The target is cilia- and flagella-associated protein 36 from Chloropicon, possibly a single domain of it.

Target sequence: MSGTIIEDVAEFLFEDEAFGNSLETFAKENCGVFTDSDEHKLEYTELYQKYQGLFEEKLESFLSTKNYTSDQFMQACQEAAEKGDEEDMNGAFLNFLLALVDYTTFVQMMKEAAGVE

Starting minibinder: SAKEFFLSIALIQARNLVSEIERSFREAVEEGSEEARRETIRLTRILIGHLKLVEPMIIAVLQ

Co-folded model of the target and the binder:
Amino acid sequence: MSGTIIEDVAEFLFEDEAFGNSLETFAKENCGVFTDSDEHKLEYTELYQKYQGLFEEKLESFLSTKNYTSDQFMQACQEAAEKGDEEDMNGAFLNFLLALVDYTTFVQMMKEAAGVE
Amino acid sequence: SAKEFFLSIALIQARNLVSEIERSFREAVEEGSEEARRETIRLTRILIGHLKLVEPMIIAVLQ
């Protein structure tokens, strides 16, 4: 079954209704500043940092409840990145987690929420 | 729904991977780049793994 910290994190985030709702609410409340322009406004960076904060708070809380340290999580991520995507599903789970905090992905998601993409 | 938010991110990532594959493939063919050829294959393997993650997410959202 599941046995890796990366998989545990990914599954927890996906299954946590309250967290998912908070991210959806954040997007809905803030997507109006995003346009289909190629120019990236200063507000994009500010909102991205707030979004990252929500993710970091939830991640830290989950790791604590499982007696994982942040160092253990970071080590697992580095190991998965070094092995690449030809191993088990750890690479896919890592890539999904990275997409959740990727700036370009964030901007695209907000534009889609705003209906401009 | 909360799960739809995470699925939308996963689908954006899939679309981005396809775009990267297309660009890298074009470079490999048009310029004869061995580096682009290897990159195209690498990105394709990444996409395959990503879709194995996406499938259960889709099933969960549709239930």

Every structure here is computed, and every verdict on binding is drawn from those models rather than from measurement.

Tighter or looser binding after Arg15→Ile in the binder?

Prediction: Looser. Arg15, on the binder's first helix, forms a salt bridge with the target's Glu112. Isoleucine cannot pair with that charge, and the variant finds no convincing placement. The starting design remains the incumbent.

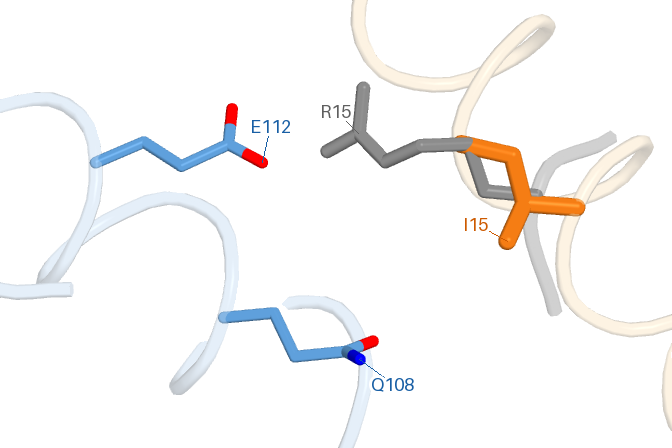
Arg15→Ile beside target Gln108 and Glu112, with the old side chain gray, the new one orange and target residues blue. Dashes in these pictures mark polar contacts in a single prediction; some don't hold up in repeat predictions, and the text doesn't count them.

Would the Leu53→Arg variant bind the target more weakly than the incumbent, or more strongly?

Prediction: Much more weakly. Leu53, on the second helix, rests against target Ala92 and Phe93. With arginine the binding arrangement becomes uncertain, probably because a charge suits this nonpolar patch poorly.

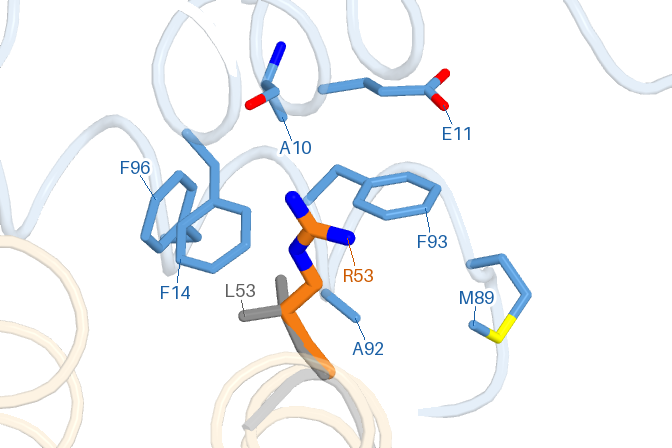
Leu53→Arg near target Ala92, Phe93 and Phe96.

What does Arg15→Phe do to affinity for the target?

Prediction: Lowers it. The bridge to target Glu112 is again given up, and no reliable complex emerges. Aliphatic and aromatic replacements both fall short, suggesting that this position favors charge over hydrophobic bulk.

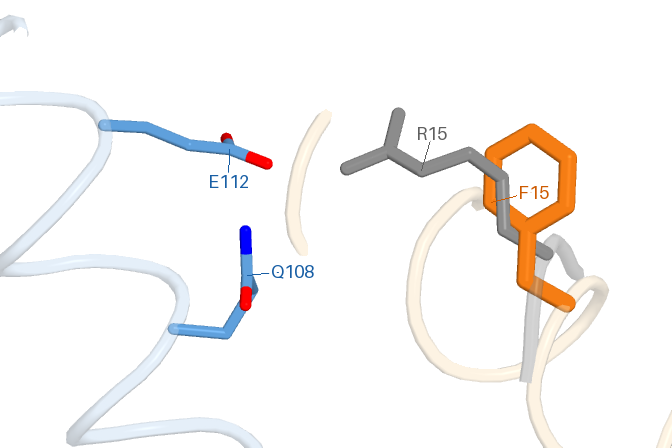
Arg15→Phe beside target Gln108 and Glu112.

Tighter or looser after Arg45→His?

Prediction: Neither, really. Arg45, on the second helix, pairs with Glu86 in a target loop, whereas histidine makes no lasting contact. Meanwhile binder Phe5 reaches target Glu24, and binder Gln13 hydrogen-bonds to the backbone of target Asn95. The salt bridge seems dispensable, or is offset by these gains. The incumbent stays.

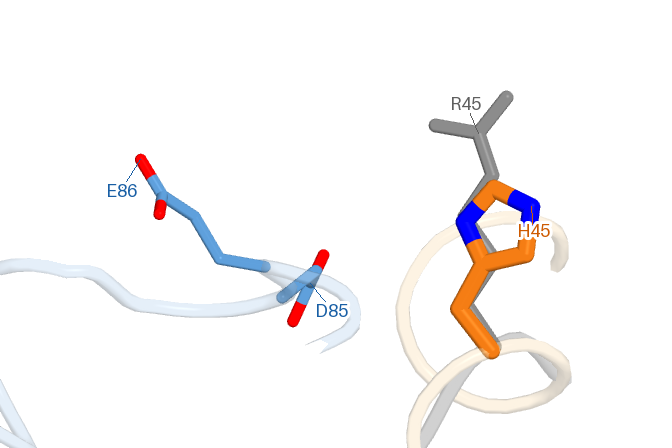
Arg45→His near target Asp85 and Glu86.

Would Lys52→Asp + Leu53→Arg bind more weakly or more strongly?

Prediction: Far more weakly. Lys52 lies against target Met89, and Leu53 against Ala92 and Phe93; the variant cannot be placed with confidence. Arg53 alone is already very costly, so this step shows only that Asp52 fails to rescue it.

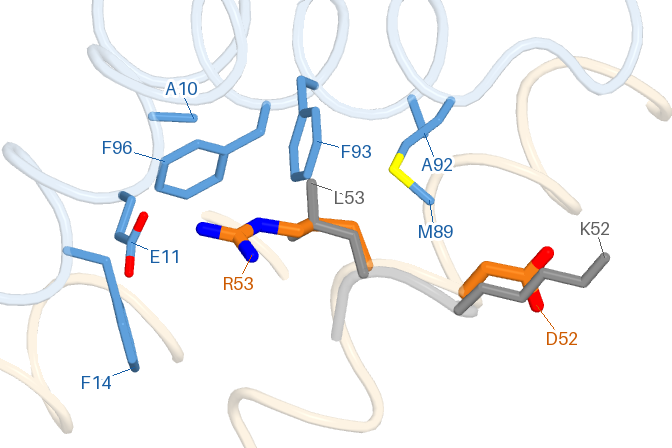
Lys52→Asp + Leu53→Arg near target Met89, Ala92 and Phe93.

What does Lys3→Ile + Phe6→Tyr do to affinity?

Prediction: Raises it. Both positions are on the first helix. Ile3 keeps lysine's contact with target Phe14 but gives up the salt bridge to Glu15. Tyr6, like the phenylalanine before it, nestles among target Leu13, Phe14, Gly20, Phe96 and Leu100. It loses Phe19 and Leu23 but hydrogen-bonds to the backbones of Leu13 and Gly20.

Elsewhere, binder Ala2 gains a backbone hydrogen bond to target Asn21, while binder Lys52 and Leu53 leave target Met89 and Ala92. A hydroxyl finding backbone partners beside a greasy pocket is a plausible benefit, but neither substitution is tried alone. Both enter the incumbent.

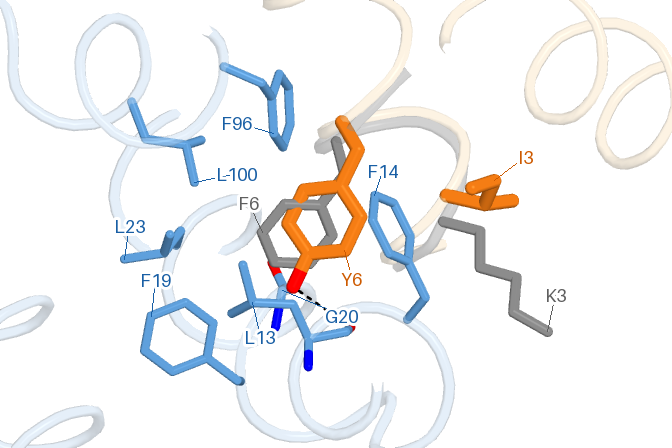
Lys3→Ile + Phe6→Tyr with target Leu13, Phe14, Gly20, Phe96 and Leu100.

Tighter or looser after Phe5→Pro + Met57→Trp?

Prediction: Much looser. Phe5 sits against target Leu23, Glu24, Tyr51 and Met109, while Met57, on the second helix, covers target Phe14 and Phe96. The variant has no trustworthy fit. Proline removes an aromatic ring and may distort the helix, and tryptophan may crowd its site; either could be responsible.

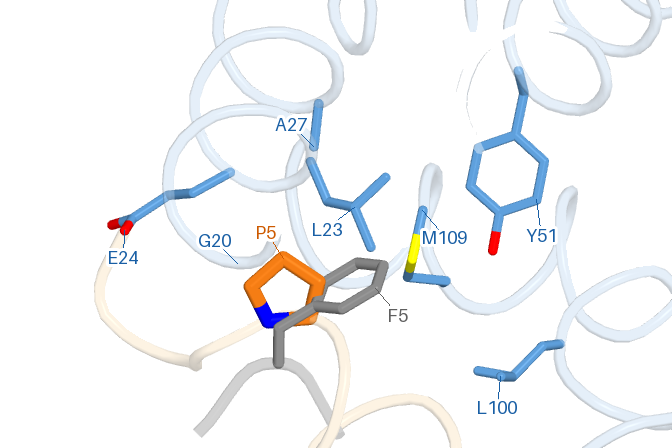
Phe5→Pro among target Leu23, Glu24, Tyr51 and Met109.

Would Ile46→Lys bind more weakly or more strongly?

Prediction: Probably neither. Both side chains lean on target Glu86 from the second helix. Despite its opposite charge, lysine forms no salt bridge there, and it is not carried forward.

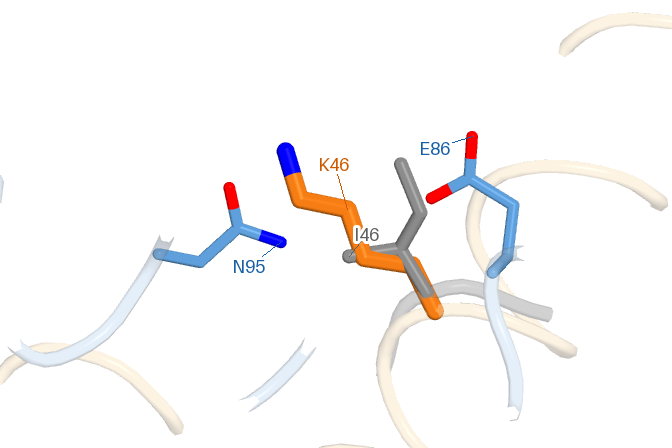
Ile46→Lys near target Glu86 and Asn95.

What does Phe5→Lys do to affinity?

Prediction: Lowers it sharply. The ring's contacts with target Leu23, Glu24, Tyr51 and Met109 give way to an unresolved binding arrangement. Although Glu24 is acidic, the site appears to need a broad nonpolar surface that lysine cannot supply.

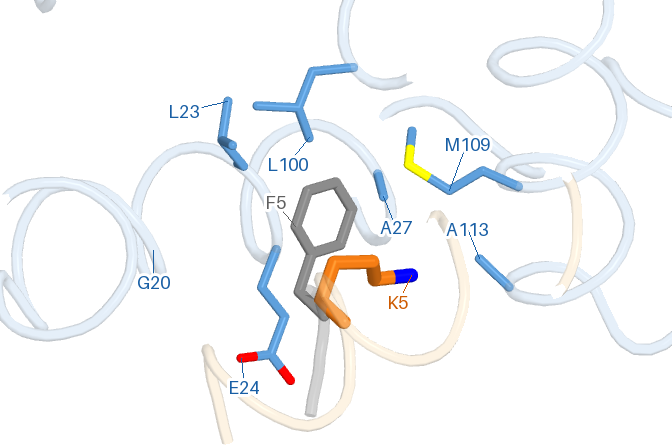
Phe5→Lys near target Leu23, Glu24 and Met109.

Tighter or looser after Phe5→Tyr?

Prediction: About the same. Tyrosine keeps the ring's neighbors and adds a hydrogen bond to target Tyr51. That bond may merely repay the cost of taking the hydroxyl out of water. Phe5 stays.

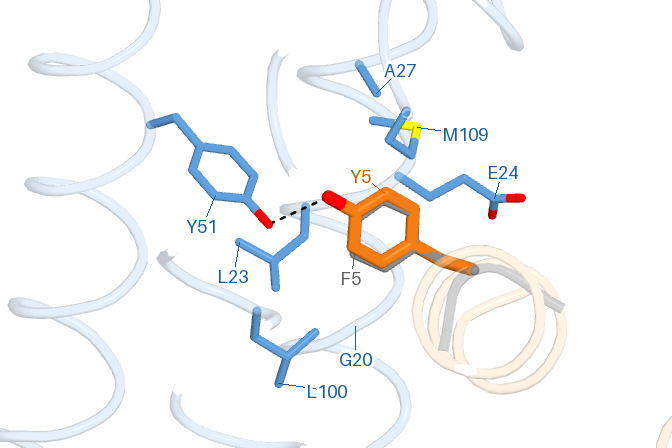
Phe5→Tyr among target Leu23, Glu24, Tyr51 and Met109.

Would Ala2→Tyr bind more weakly or more strongly?

Prediction: Roughly equally. At the start of the first helix, Ala2 touches target Glu17 and Gly20 and bonds through its backbone to Asn21. Tyrosine touches the same residues but hydrogen-bonds to the backbone of target Phe14 instead, and binder Tyr6 loses its hold on Gly20. Gains and losses seem to cancel, so Ala2 remains.

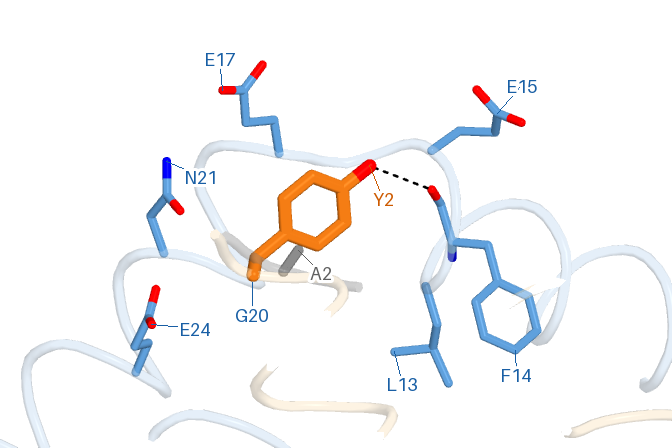
Ala2→Tyr beside target Phe14, Glu17, Gly20 and Asn21.

What does Arg42→Gln do to affinity?

Prediction: Leaves it essentially unchanged. Arg42, on the second helix, only grazes target Glu86. Glutamine settles against it and forms a hydrogen bond, while binder Tyr6 loses its bond to target Gly20. Once more a change near this loop brings no net benefit, and the incumbent stands.

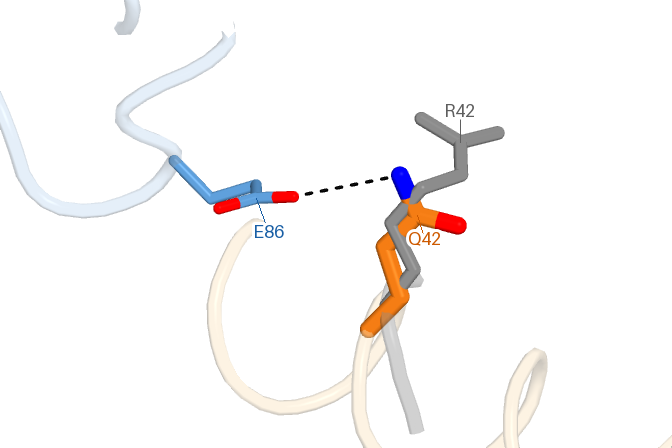
Arg42→Gln beside target Glu86.

Tighter or looser after Ala10→Gly?

Prediction: Tighter. Ala10 presses on target Phe96 from the first helix, whereas glycine scarcely reaches it. Binder Tyr6 and Gln13 also lose their hydrogen bonds to the backbones of target Gly20 and Asn95. The contacts do not explain the gain, and glycine usually destabilizes helices, though removing the methyl group might ease crowding. Gly10 joins the incumbent.

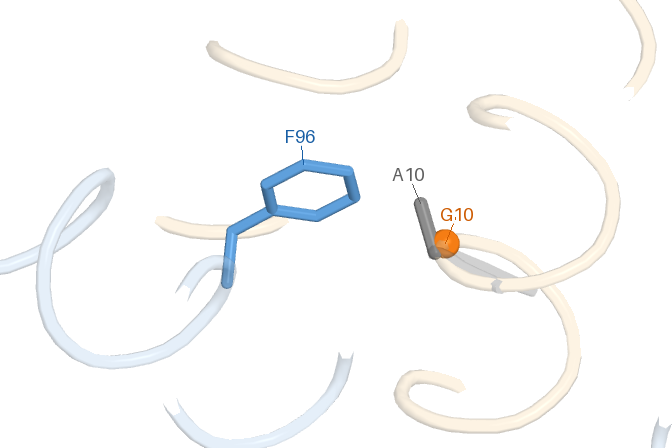
Ala10→Gly beside target Phe96.

Would Gln13→His bind more weakly or more strongly?

Prediction: More strongly, most likely. Gln13, on the first helix, now touches only target Ala99. Histidine keeps that contact, lies against Asn95 and hydrogen-bonds to it. A flat ring with polar nitrogens seems well matched to this partly polar surface. His13 is carried forward.

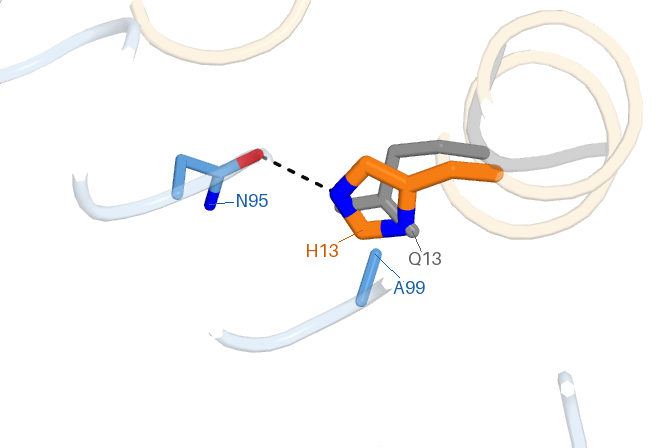
Gln13→His beside target Asn95 and Ala99.

What does Ser1→Ala + Gly10→Arg do to affinity?

Prediction: Lowers it greatly. Ser1, at the binder's tip, bonds through its backbone to target Glu24, and Gly10 faces target Phe96. The variant has no dependable docking position. Alanine could in principle keep a backbone bond, so bulky, charged Arg10 is the likelier cause, though this step does not isolate it.

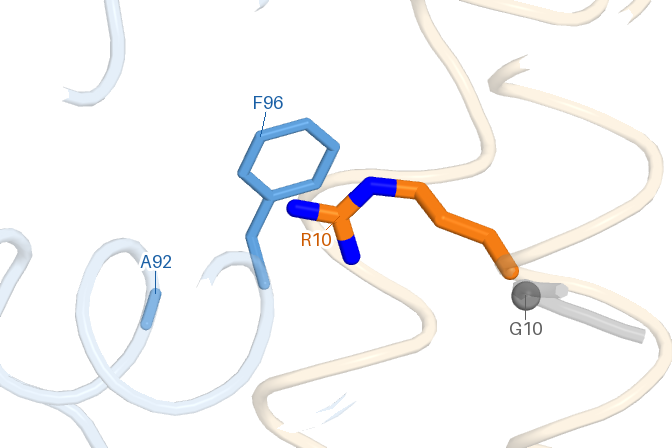
Gly10→Arg near target Ala92 and Phe96.

Tighter or looser after Ile9→Phe + Ile46→Gln?

Prediction: Looser. Phe9 meets the same target residues as isoleucine: Phe96, Ala99, Leu100, Thr105 and Met109. Gln46 comes closer to target Glu86 and Asn95, and binder Arg42 gains a salt bridge to Glu86. However, binder His13 loses target Asn95, and binder Phe5 loses target Tyr51. The larger ring may displace the first helix, but Gln46 could also interfere at Asn95.

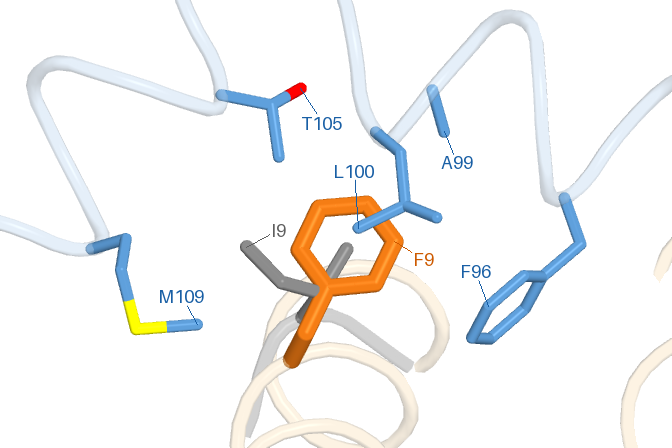
Ile9→Phe among target Phe96, Ala99, Leu100, Thr105 and Met109.

Would Ile12→Lys bind more weakly or more strongly?

Prediction: More weakly, most likely. Like Ile12, lysine lies along target Gln108, Met109 and Glu112. It adds a salt bridge to Glu112, to which binder Ser8 also hydrogen-bonds. Yet binder Arg15 loses its own bridge, and Phe5 slips from target Tyr51. The new charge seems only to replace an existing pairing while offering Met109 a less hydrophobic partner.

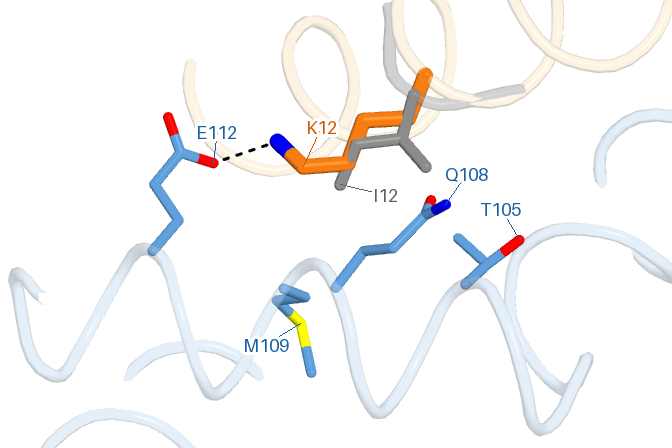
Ile12→Lys beside target Gln108, Met109 and Glu112.

What does Arg15→Lys do to affinity?

Prediction: Leaves it about the same. Lysine only brushes target Glu112, so the salt bridge is gone. Set beside the earlier isoleucine and phenylalanine variants, this suggests that a positive, water-friendly side chain matters more than the bridge itself. Arg15 stays.

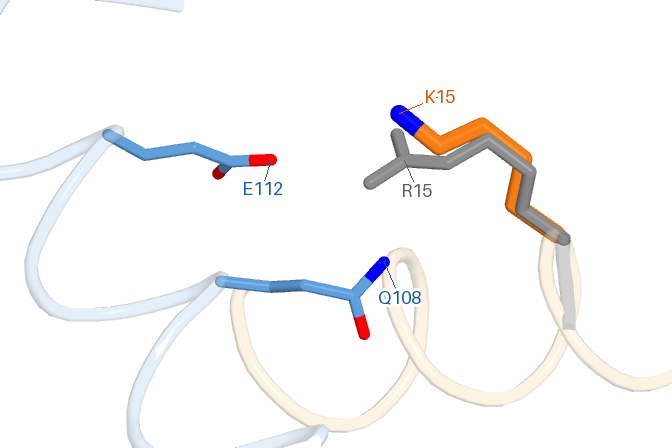
Arg15→Lys beside target Gln108 and Glu112.

Tighter or looser after Phe5→His?

Prediction: Looser. Histidine keeps the ring's neighbors and, like tyrosine, hydrogen-bonds to target Tyr51, but binder Ile9 loses target Thr105 and Met109. A smaller, more polar ring probably fills this site less well than phenylalanine or tyrosine.

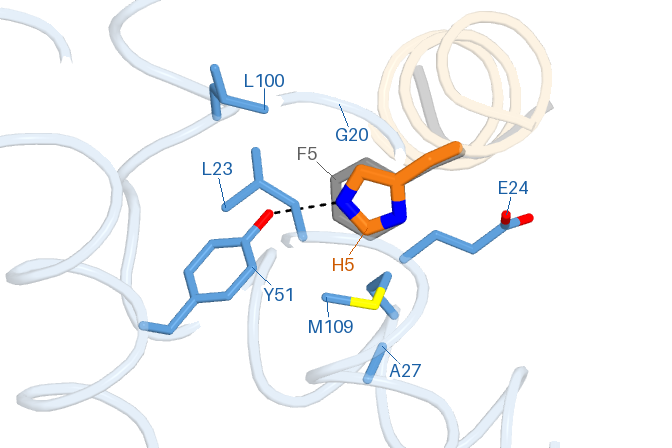
Phe5→His among target Leu23, Glu24, Tyr51 and Met109.

The best design overall carries Lys3→Ile + Phe6→Tyr + Ala10→Gly + Gln13→His. It is predicted to bind far better than the start, with a confidently modelled interface.

Final minibinder: SAIEFYLSIGLIHARNLVSEIERSFREAVEEGSEEARRETIRLTRILIGHLKLVEPMIIAVLQ

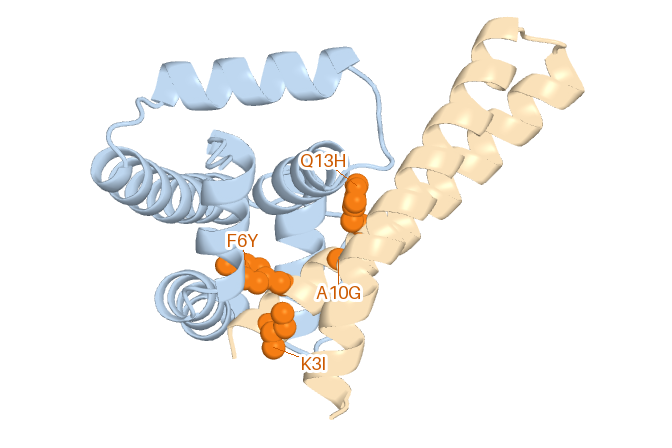
The final complex, with the target pale blue, the binder pale orange and the side chains that differ from the start as orange spheres.

So what does this target want? The predictions favor a largely hydrophobic face on the binder's first helix. Position 5 takes phenylalanine or tyrosine against target Leu23, Tyr51 and Met109. Tyr6, introduced together with Ile3, sits by target Phe14, Phe96 and Leu100 and bonds to the backbone of Leu13. Isoleucines at 9 and 12 cover target Met109, and position 10 does best with glycine opposite Phe96. From the second helix, nonpolar Leu53 and Met57 lie over target Phe14 and Phe96.

Around that core, the models favor His13 against target Asn95 and a positive residue at 15 near Glu112. They disfavor a positive charge at 5, 12 or 53, histidine at 5 and hydrophobic residues at 15. Proline at 5 and extra bulk at 9, 10 or 57 are suspect, though tried only in pairs. Extra polar contacts, whether to target Tyr51 or the Glu86 loop, bring no predicted gain by themselves.